Scientist: The target is a focal adhesion kinase targeting (FAT) domain-containing protein, with this sequence: MLWDDIPEPEFPKKPQNPSQIEGTQKLLNKDLANLISKMRLAQQNSGTSLSSEFQRQMLTASHALAVDAKNLLDAVDQAKLQANLAKPCSE

The starting antibody Fv, numbered sequentially along each chain, is: VH: QVQLVQSGAELKKPGASVKLSCKASGYSFTDSTISWVKQATGQGLEWIGEIILLLDLTYYNEKFKGRATLTADKSTSTAYMELRSLRSEDSAVYFCAREDHLTDSEIWGTGTTVTVSS VL: DIQMTQSPSSLSASVGDRVTITCKASDHIRGRLAWYQQKPGQAPRLLISGASTLQTGVPSRFSGSGTGKDYTLTISSLQPEDFATYYCQQQRYQPYTFGGGTKVEIK

Structure prediction before any mutation:
């Protein structure tokens, strides 16, 4: 079944997927820097009375990274969907 | 105690360049993201860019890309912003801000006034 | 770029009043919003990060809320030292754009 019943000319669509992917990657890079810093802090304090608090901070930083990683995967999925809609037909 | 000391006021002619400094005190400069923000007189705030020191990653507002360069010297705990091809609309106060990834705190310098006039 | 529409642009209020300032983003920013206070001749001061996380040393009369595109800063009982201009900033997509500011004047 062909799905391109209307051959549209190239019109100015905002290419959102590369921008959303790049934007989310930049957030991931800051999350990674934050996680690395918290990991060092937790390691430096593993034998002190602050160990539990710094482990909590490290886990919070890890969760922020996981959320942004999921957002990146969603942006990639959205990019695949838009690319398929822009093609005349797919099998 | 963490402070950001910014360089002194600058008077420049159109077409010149300026290099502003932002010196951090305290420890762990490399666990920081340093950002730069413009505020023209009586105006709002405009993000210029940032450098993530731990990863040596630098990002720019496209409006300033090609004219602004963000660098840092880790041995002196100093961040720099160079702005080239100055125009009168570049007259503003330029702030640096430090996001400290160890403490989750953010502090700002007091700003550097740049005046561009003929 | 994500536009941040901040309202009102100015307001006058009395000591003890509840003050509400809003920011609307042109796209969903998923709580990636900061609130700043700036007094004349000074640098901005971070009040709230992540839409609702109060920064250390900021009085508890300040609070933030919101999701999606719509965010609110509330001062529950305005004090004389709260005379300032307030800015929101979205932190989801670079460039990290600020709202136009709200000048709070005390009657």
């Amino acid at each position: 079944m062909l799905w391109d019943d209307i051959p549209e000319p190239e019109f100015p669509k905002k290419p959102q997927n590369p921008s959303q992917i790049e934007g989310t990657q930049k957030l991931l890079n800051k999350d990674l820097a934050n996680l690395i810093s918290k990991m060092r802090l937790a390691q430096q304090n593993s034998g002190t009375s602050l160990s539990s608090e710094f482990q909590r901070q490290m886990l919070t930083a890890s969760h922020a990274l996981a959320v942004d990683a999921k957002n990146l995967l969603d942006a990639v999925d959205q990019a695949k969907l838009q690319a398929n809609l822009a093609k005349p037909c797919s099998e | 105690q963490v402070q950001l000391v910014q360089s002194g006021a600058e008077l420049k002619k159109p077409g010149a360049s300026v290099k502003l400094s932002c010196k951090a005190s305290g420890y762990s400069f490399t666990d920081s993201t340093i950002s730069w923000v413009k505020q023209a007189t009586g105006q709002g705030l405009e993000w210029i860019g940032e450098i993530i020191l731990l990863l040596d990653l630098t990002y720019y507002n496209e409006k300033f890309k090609g004219r602004a360069t963000l660098t840092a010297d880790k041995s002196t705990s100093t961040a720099y912003m160079e702005l080239r091809s100055l125009r009168s609309e570049d007259s503003a106060v330029y702030f640096c801000a430090r996001e400290d990834h160890l403490t989750d705190s953010e502090i700002w310098g007091t700003g550097t006034t740049v005046t561009v006039s003929s | 770029d994500i536009q941040m529409t901040q309202s009102p642009s100015s307001l006058s209020a009395s000591v003890g009043d509840r003050v509400t300032i809003t920011c609307k983003a042109s796209d969903h920013i998923r709580g990636r919003l900061a609130w700043y206070q700036q007094k004349p001749g000074q640098a901005p001061r971070l009040l709230i990060s992540g839409a609702s996380t109060l920064q250390t040393g900021v009085p508890s009369r300040f609070s933030g809320s919101g999701t999606g595109k719509d965010y609110t800063l509330t001062i529950s009982s305005l004090q004389p030292e709260d005379f300032a201009t307030y800015y929101c900033q979205q932190q989801r997509y670079q460039p990290y754009t600020f709202g136009g500011g709200t000048k709070v004047e005390i009657k």

Colleague: All structures and binding effects here are predictions, not measurements.

Scientist: Heavy-chain Thr33, in CDR-H1, just grazes target Lys30. Is p.Thr33Gly a gain or a loss for binding?

Colleague: A predicted loss. Glycine makes no lasting contact, and target Lys30 loses its salt bridge with heavy-chain Glu99 and its packing against heavy-chain His101. Threonine may help hold those neighbours in place.

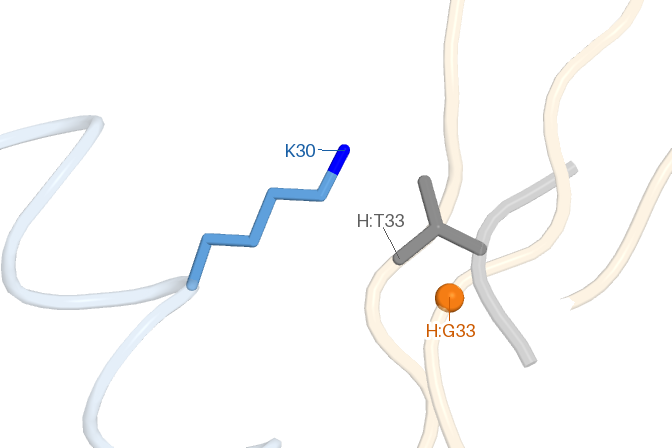
Heavy-chain p.Thr33Gly near Lys30, with the old side chain gray, the new orange and target residues blue. Dashes in these pictures mark polar contacts in a single prediction; a bond that most other predictions lack is treated as absent in the text.

Scientist: Heavy-chain His101, in CDR-H3, rests against target Lys30 and Asn34, with a backbone hydrogen bond to Lys38. Assume p.His101Asn is introduced. Is binding predicted to drop?

Colleague: No, it's predicted to rise, and this becomes the template. Asparagine leaves Lys30, keeps the other contacts, and both packs against and hydrogen-bonds to target Ser37. Its compact amide probably suits this polar stretch of helix.

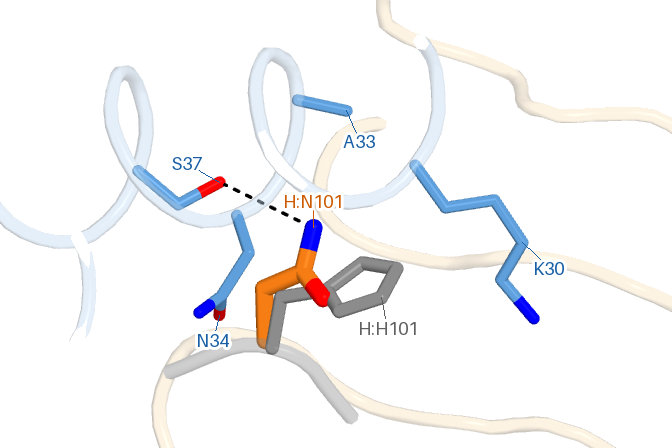
Heavy-chain p.His101Asn with target Lys30, Ala33, Asn34 and Ser37.

Scientist: Heavy-chain Ile52 lies against target Asn29 and Lys30, and light-chain Arg32 forms a salt bridge with target Asp68. Does p.Ile52Leu with p.Arg32Val favour or disfavour binding?

Colleague: The model disfavours it. Leucine additionally reaches target Ala33, but valine loses touch with the target, and heavy-chain Asn101 loses its hydrogen bond to Ser37. Either swap could be responsible.

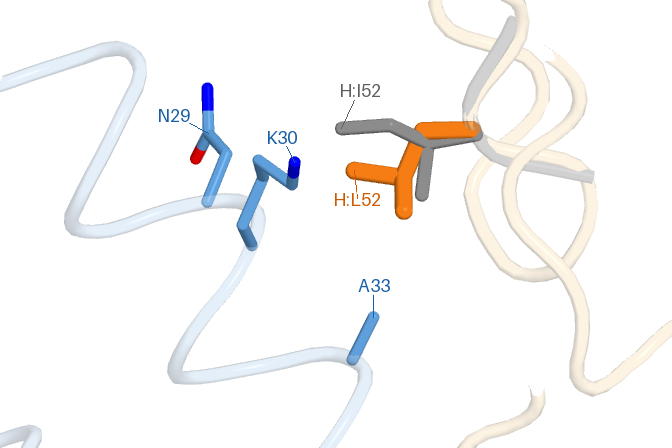
Heavy-chain p.Ile52Leu near target Asn29, Lys30 and Ala33, with the old binder laid onto the new pose.

Scientist: Heavy-chain Asn101 hydrogen-bonds to target Ser37, and light-chain Arg92 to target Thr24. Should p.Asn101Ser with p.Arg92Tyr go into affinity maturation?

Colleague: No, predicted binding weakens. Serine stays against target Asn34 but seems too short to reach Ser37, while tyrosine trades the Thr24 bond for packing against target Leu27. Either lost bond might matter.

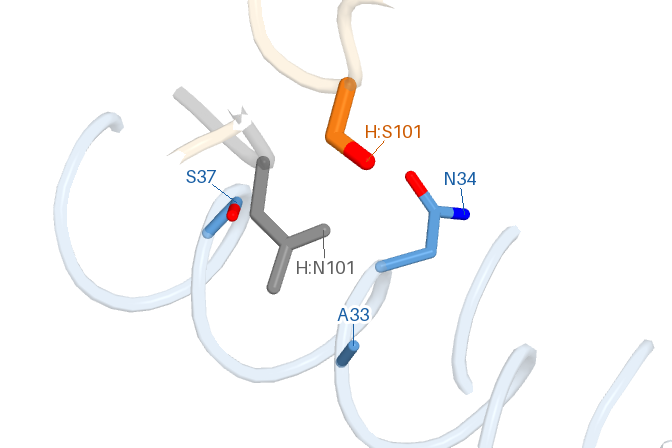
Heavy-chain p.Asn101Ser with target Ala33, Asn34 and Ser37.

Scientist: Any binding benefit from heavy-chain p.Asn101Leu alone, where asparagine meets target Asn34 and Ser37?

Colleague: None, it's a large predicted liability. Leucine sits against target Ala33 and Asn34 but cannot hydrogen-bond to Ser37, and heavy-chain Asp31 and Thr33 lose packing too. Since leucine is close to asparagine in size, polarity probably matters here.

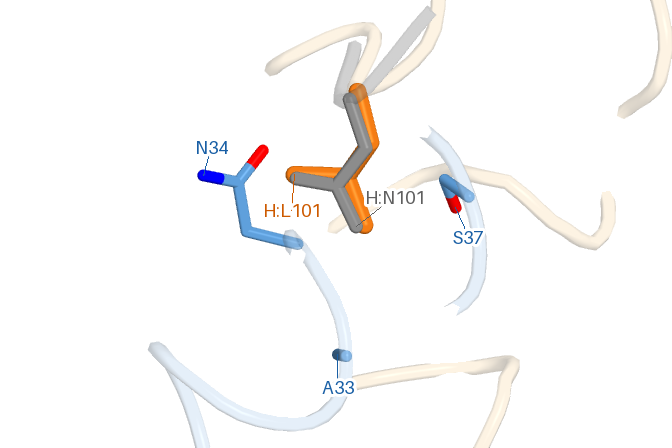
Heavy-chain p.Asn101Leu near target Ala33, Asn34 and Ser37, with the old binder laid onto the new pose.

Scientist: In CDR-L3, light-chain Arg92 bonds to target Thr24, and light-chain Tyr96 brushes target Leu27. Is p.Arg92Asn with p.Tyr96Asp a good or bad idea?

Colleague: A good idea: predicted affinity rises, and this is the new template. Asn92 only skims Leu27, but Asp96 forms a salt bridge with target Lys26, as does heavy-chain Glu50. Surrounding that lysine with carboxylates plausibly outweighs the hydrogen bonds lost at light-chain Arg30, Arg92 and Gln94, though neither swap is isolated.

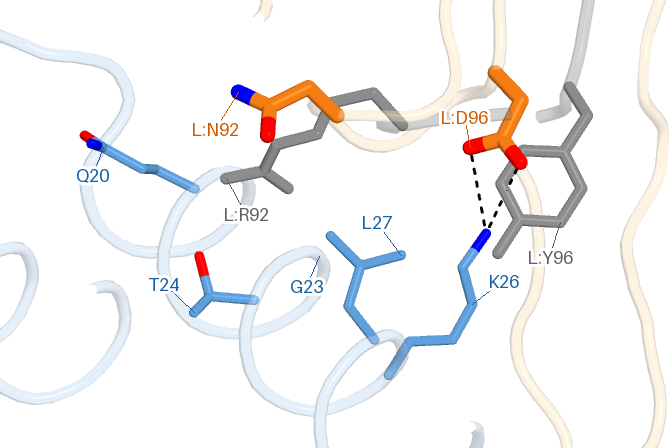
Light-chain p.Arg92Asn and p.Tyr96Asp with target Gln20, Thr24, Lys26 and Leu27.

Scientist: Heavy-chain Glu99 pairs with target Lys30, while light-chain Pro95 has no stable target contact. Is p.Glu99Trp with p.Pro95Tyr a gain or a loss?

Colleague: A wash in the model, so the template stays. Neither new ring engages the target. The salt bridge disappears, but light-chain Gln94 gains a backbone hydrogen bond to target Lys26, which may compensate.

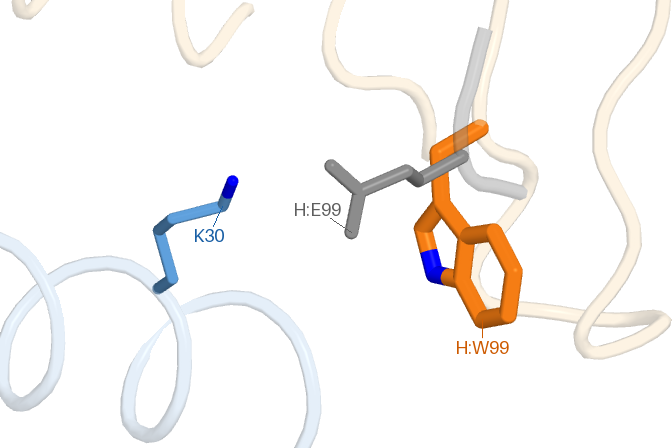
Heavy-chain p.Glu99Trp near target Lys30.

Scientist: Heavy-chain Leu54, in CDR-H2, covers target Ala33 and Ile36, and light-chain Gln91 grazes target Leu27. With p.Leu54Val and p.Gln91Phe, is binding predicted to drop?

Colleague: No, it's predicted to stay level, and neither is kept. Valine covers the same hydrophobic patch, so a smaller aliphatic group apparently suffices. Phenylalanine still hardly meets Leu27.

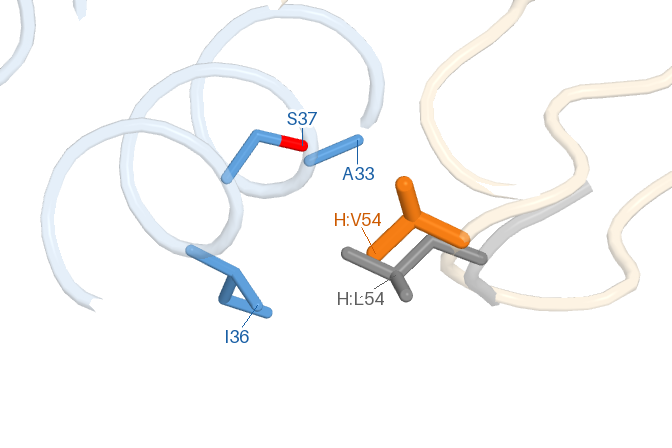
Heavy-chain p.Leu54Val with target Ala33, Ile36 and Ser37.

Scientist: Heavy-chain Asp31 hydrogen-bonds to target Ser37 and pairs with Arg40, while heavy-chain Leu54 covers target Ala33 and Ile36. Does p.Asp31Pro with p.Leu54Ile favour binding?

Colleague: It disfavours predicted binding. Isoleucine keeps leucine's contacts, but proline gives up aspartate's polar interactions, and heavy-chain Asn101 also lets go of Ser37. That makes proline the likelier cause.

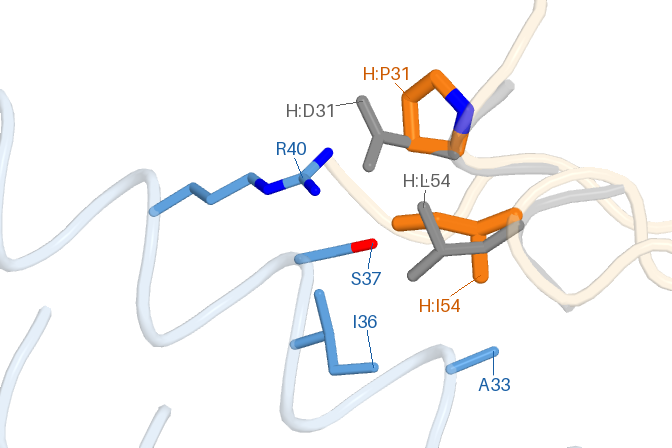
Heavy-chain p.Asp31Pro and p.Leu54Ile with target Ala33, Ile36, Ser37 and Arg40.

Scientist: Heavy-chain Asp104 forms a salt bridge with target Lys38, and light-chain Asp96 with target Lys26. Should p.Asp104Tyr with p.Asp96Gln go forward?

Colleague: No, predicted binding falls sharply. Tyrosine leans on target Asn34, glutamine keeps only a hydrogen bond to Lys26, and heavy-chain Asn101 loses its Ser37 bond. Neutral groups seem poor substitutes for carboxylates facing lysines, although the swaps' shares are unknown.

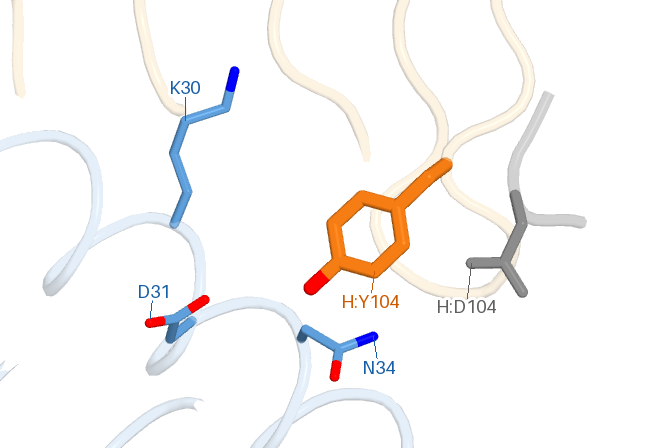
Heavy-chain p.Asp104Tyr near target Lys30, Asp31 and Asn34, with the old binder laid onto the new pose.

Scientist: Heavy-chain Tyr59 lies along target Glu22 and Lys26 and hydrogen-bonds to Asn29, while heavy-chain Asp104 pairs with target Lys38. Any benefit from p.Tyr59Asp with p.Asp104Trp?

Colleague: None, the predicted cost is large. The antibody shifts, Asp59 retains only Lys26 packing, and tryptophan meets Lys38 without a complementary charge. Lys26 also loses its salt bridges to heavy-chain Glu50 and light-chain Asp96, so another acid nearby needn't help.

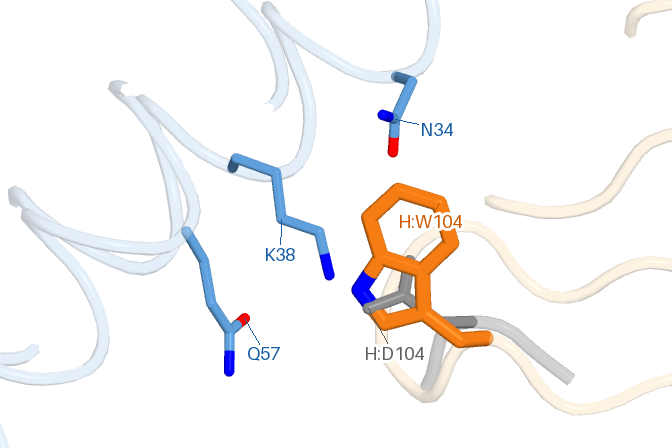
Heavy-chain p.Asp104Trp with target Asn34, Lys38 and Gln57.

Scientist: Now heavy-chain p.Tyr59Asp, again replacing the ring beside target Lys26, comes with heavy-chain p.Leu102Phe, where leucine touches target Ser37 and Leu41. Good idea or bad?

Colleague: Bad, as predicted binding drops steeply. Phenylalanine keeps only Leu41, the pose moves again, and heavy-chain Glu50 releases Lys26. The shared p.Tyr59Asp is the natural suspect, perhaps because the ring steadies that lysine, but it never appears alone.

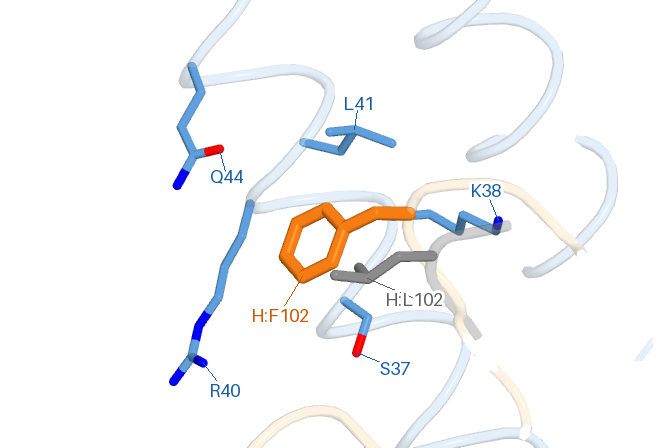
Heavy-chain p.Leu102Phe with target Ser37, Lys38, Arg40 and Leu41.

Scientist: Light-chain Arg32 touches target Leu27 and pairs with Asp68, and light-chain Tyr93 rests on target Gln20. Gain or loss from p.Arg32Gln with p.Tyr93Ile?

Colleague: Neither, by prediction, so the template stands. Glutamine still meets Leu27 and isoleucine still meets Gln20. The salt bridge vanishes, suggesting it contributes little.

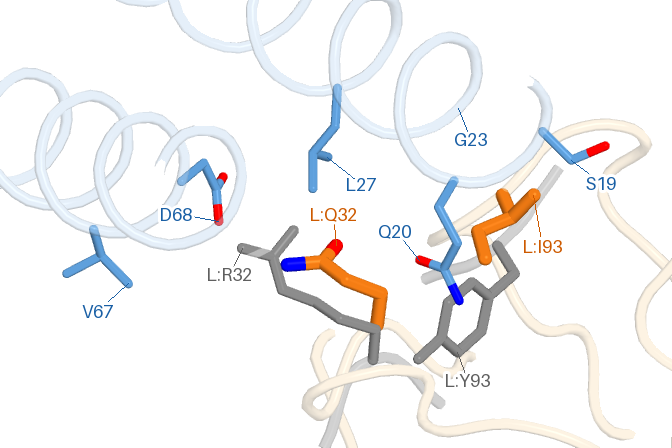
Light-chain p.Arg32Gln and p.Tyr93Ile with target Gln20, Leu27 and Asp68.

Scientist: Light-chain Tyr93 contacts target Gln20, and light-chain Gln94 contacts target Glu22. Assuming p.Tyr93Phe and p.Gln94Leu, is binding predicted to drop?

Colleague: No, it's predicted to rise, giving a new template. Phenylalanine spreads across target Gln16, Ser19 and Gln20, while leucine keeps Glu22 and adds a backbone-to-backbone hydrogen bond with Ser19. Light-chain Asn92 now bonds to Gln20, and light-chain Arg30 pairs with target Asp74. Together, the less polar side chains may seat the loop closer to the helix.

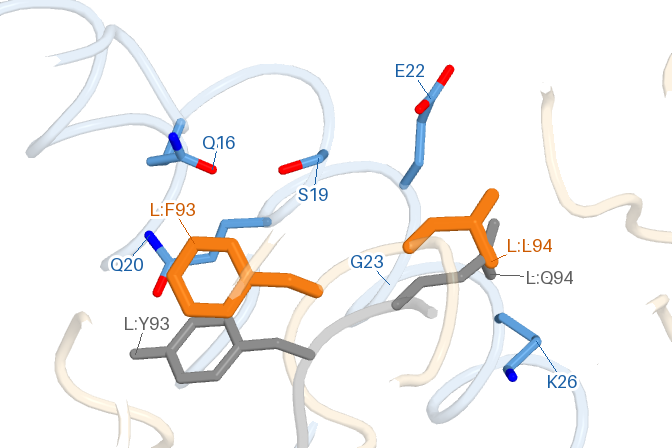
Light-chain p.Tyr93Phe and p.Gln94Leu with target Gln16, Ser19, Gln20 and Glu22.

Scientist: Light-chain Asp27 skims target Gln16, and light-chain Phe93 spans target Gln16, Ser19 and Gln20. Does p.Asp27Thr with p.Phe93His favour or disfavour binding?

Colleague: It does neither in the model and isn't adopted. Threonine is out of contact, histidine keeps Ser19 and Gln20, and light-chain Asn92 loses its hydrogen bond. The Gln16 contacts look dispensable.

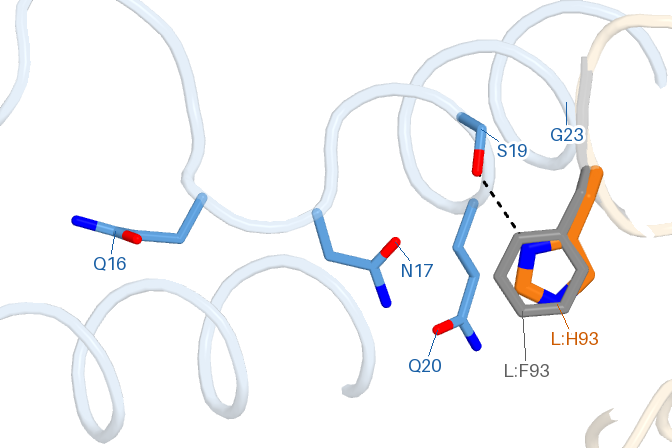
Light-chain p.Phe93His with target Gln16, Ser19 and Gln20.

Scientist: Light-chain Asn92 bonds to target Gln20, while light-chain Leu94 meets target Glu22 and the Ser19 backbone. Should p.Asn92His with p.Leu94Val go into maturation?

Colleague: Optional, since predicted binding is about the same; the template stays. The hydrogen bonds survive, histidine packs against target Gln20 and Asn71, and valine adds target Gly23 and Lys26. Light-chain Arg30 leaves Asn71, so the packing may largely be redistributed.

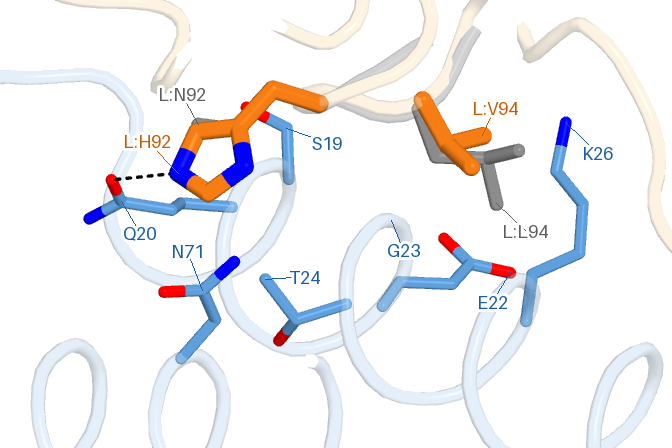
Light-chain p.Asn92His and p.Leu94Val with target Ser19, Gln20, Glu22, Lys26 and Asn71.

Scientist: Any benefit from light-chain p.Arg32Asn alone, where arginine meets target Leu27 and Asp68?

Colleague: No predicted benefit or harm, and it isn't kept. Asparagine retains Leu27, while the Asp68 salt bridge goes, as does that between light-chain Arg30 and target Asp74. These pairings are probably peripheral.

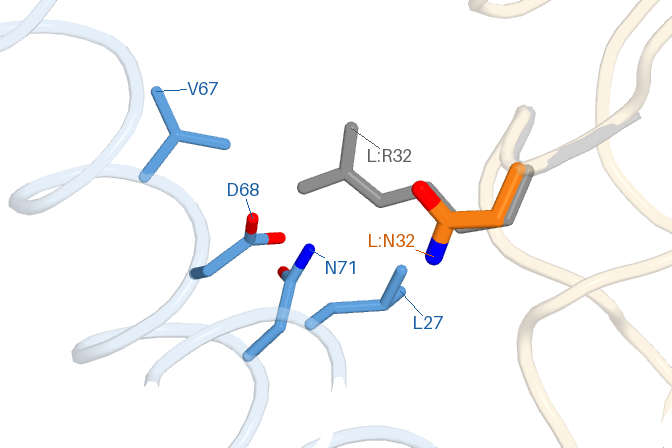
Light-chain p.Arg32Asn with target Leu27, Val67, Asp68 and Asn71.

Scientist: Which design is best overall?

Colleague: The one with heavy-chain p.His101Asn and light-chain p.Arg92Asn, p.Tyr93Phe, p.Gln94Leu and p.Tyr96Asp. It is predicted to bind far better than the start, with a confidently modelled interface. Its sequence is: VH: QVQLVQSGAELKKPGASVKLSCKASGYSFTDSTISWVKQATGQGLEWIGEIILLLDLTYYNEKFKGRATLTADKSTSTAYMELRSLRSEDSAVYFCAREDNLTDSEIWGTGTTVTVSS VL: DIQMTQSPSSLSASVGDRVTITCKASDHIRGRLAWYQQKPGQAPRLLISGASTLQTGVPSRFSGSGTGKDYTLTISSLQPEDFATYYCQQQNFLPDTFGGGTKVEIK

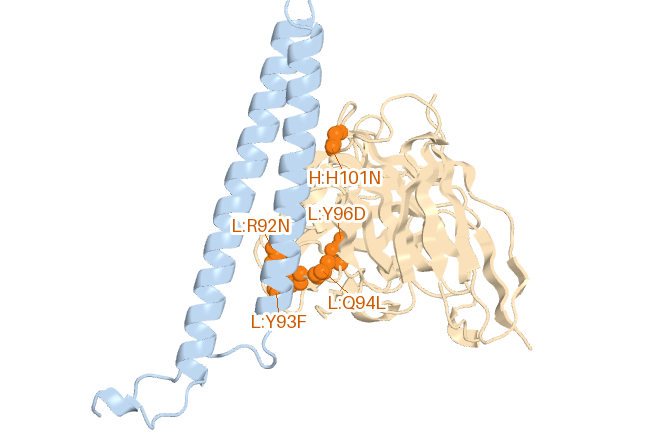
The final complex, with the target pale blue, the binder pale orange and changed side chains as orange spheres.

Scientist: So what does this target want from a binder?

Colleague: The predictions favour carboxylates facing its helical lysines: heavy-chain Glu50 and light-chain Asp96 at Lys26, Glu50 again at Lys30, and heavy-chain Asp104 at Lys38. Target Ser37 suits the polar heavy-chain Asp31 and Asn101, while target Ala33 and Ile36 suit an aliphatic residue at heavy-chain 54. Heavy-chain Tyr59 appears worth keeping beside target Lys26 and Asn29. Near target Ser19 to Glu22, the model favours a ring at light-chain 93 with an aliphatic neighbour at 94. Heavy-chain Glu99 and light-chain Arg32 seem more replaceable.

On the heavy chain, the predictions argue against glycine at 33 and leucine at 101 and, less certainly because those swaps come in pairs, against proline at 31, aspartate at 59 and bulky aromatics at 104.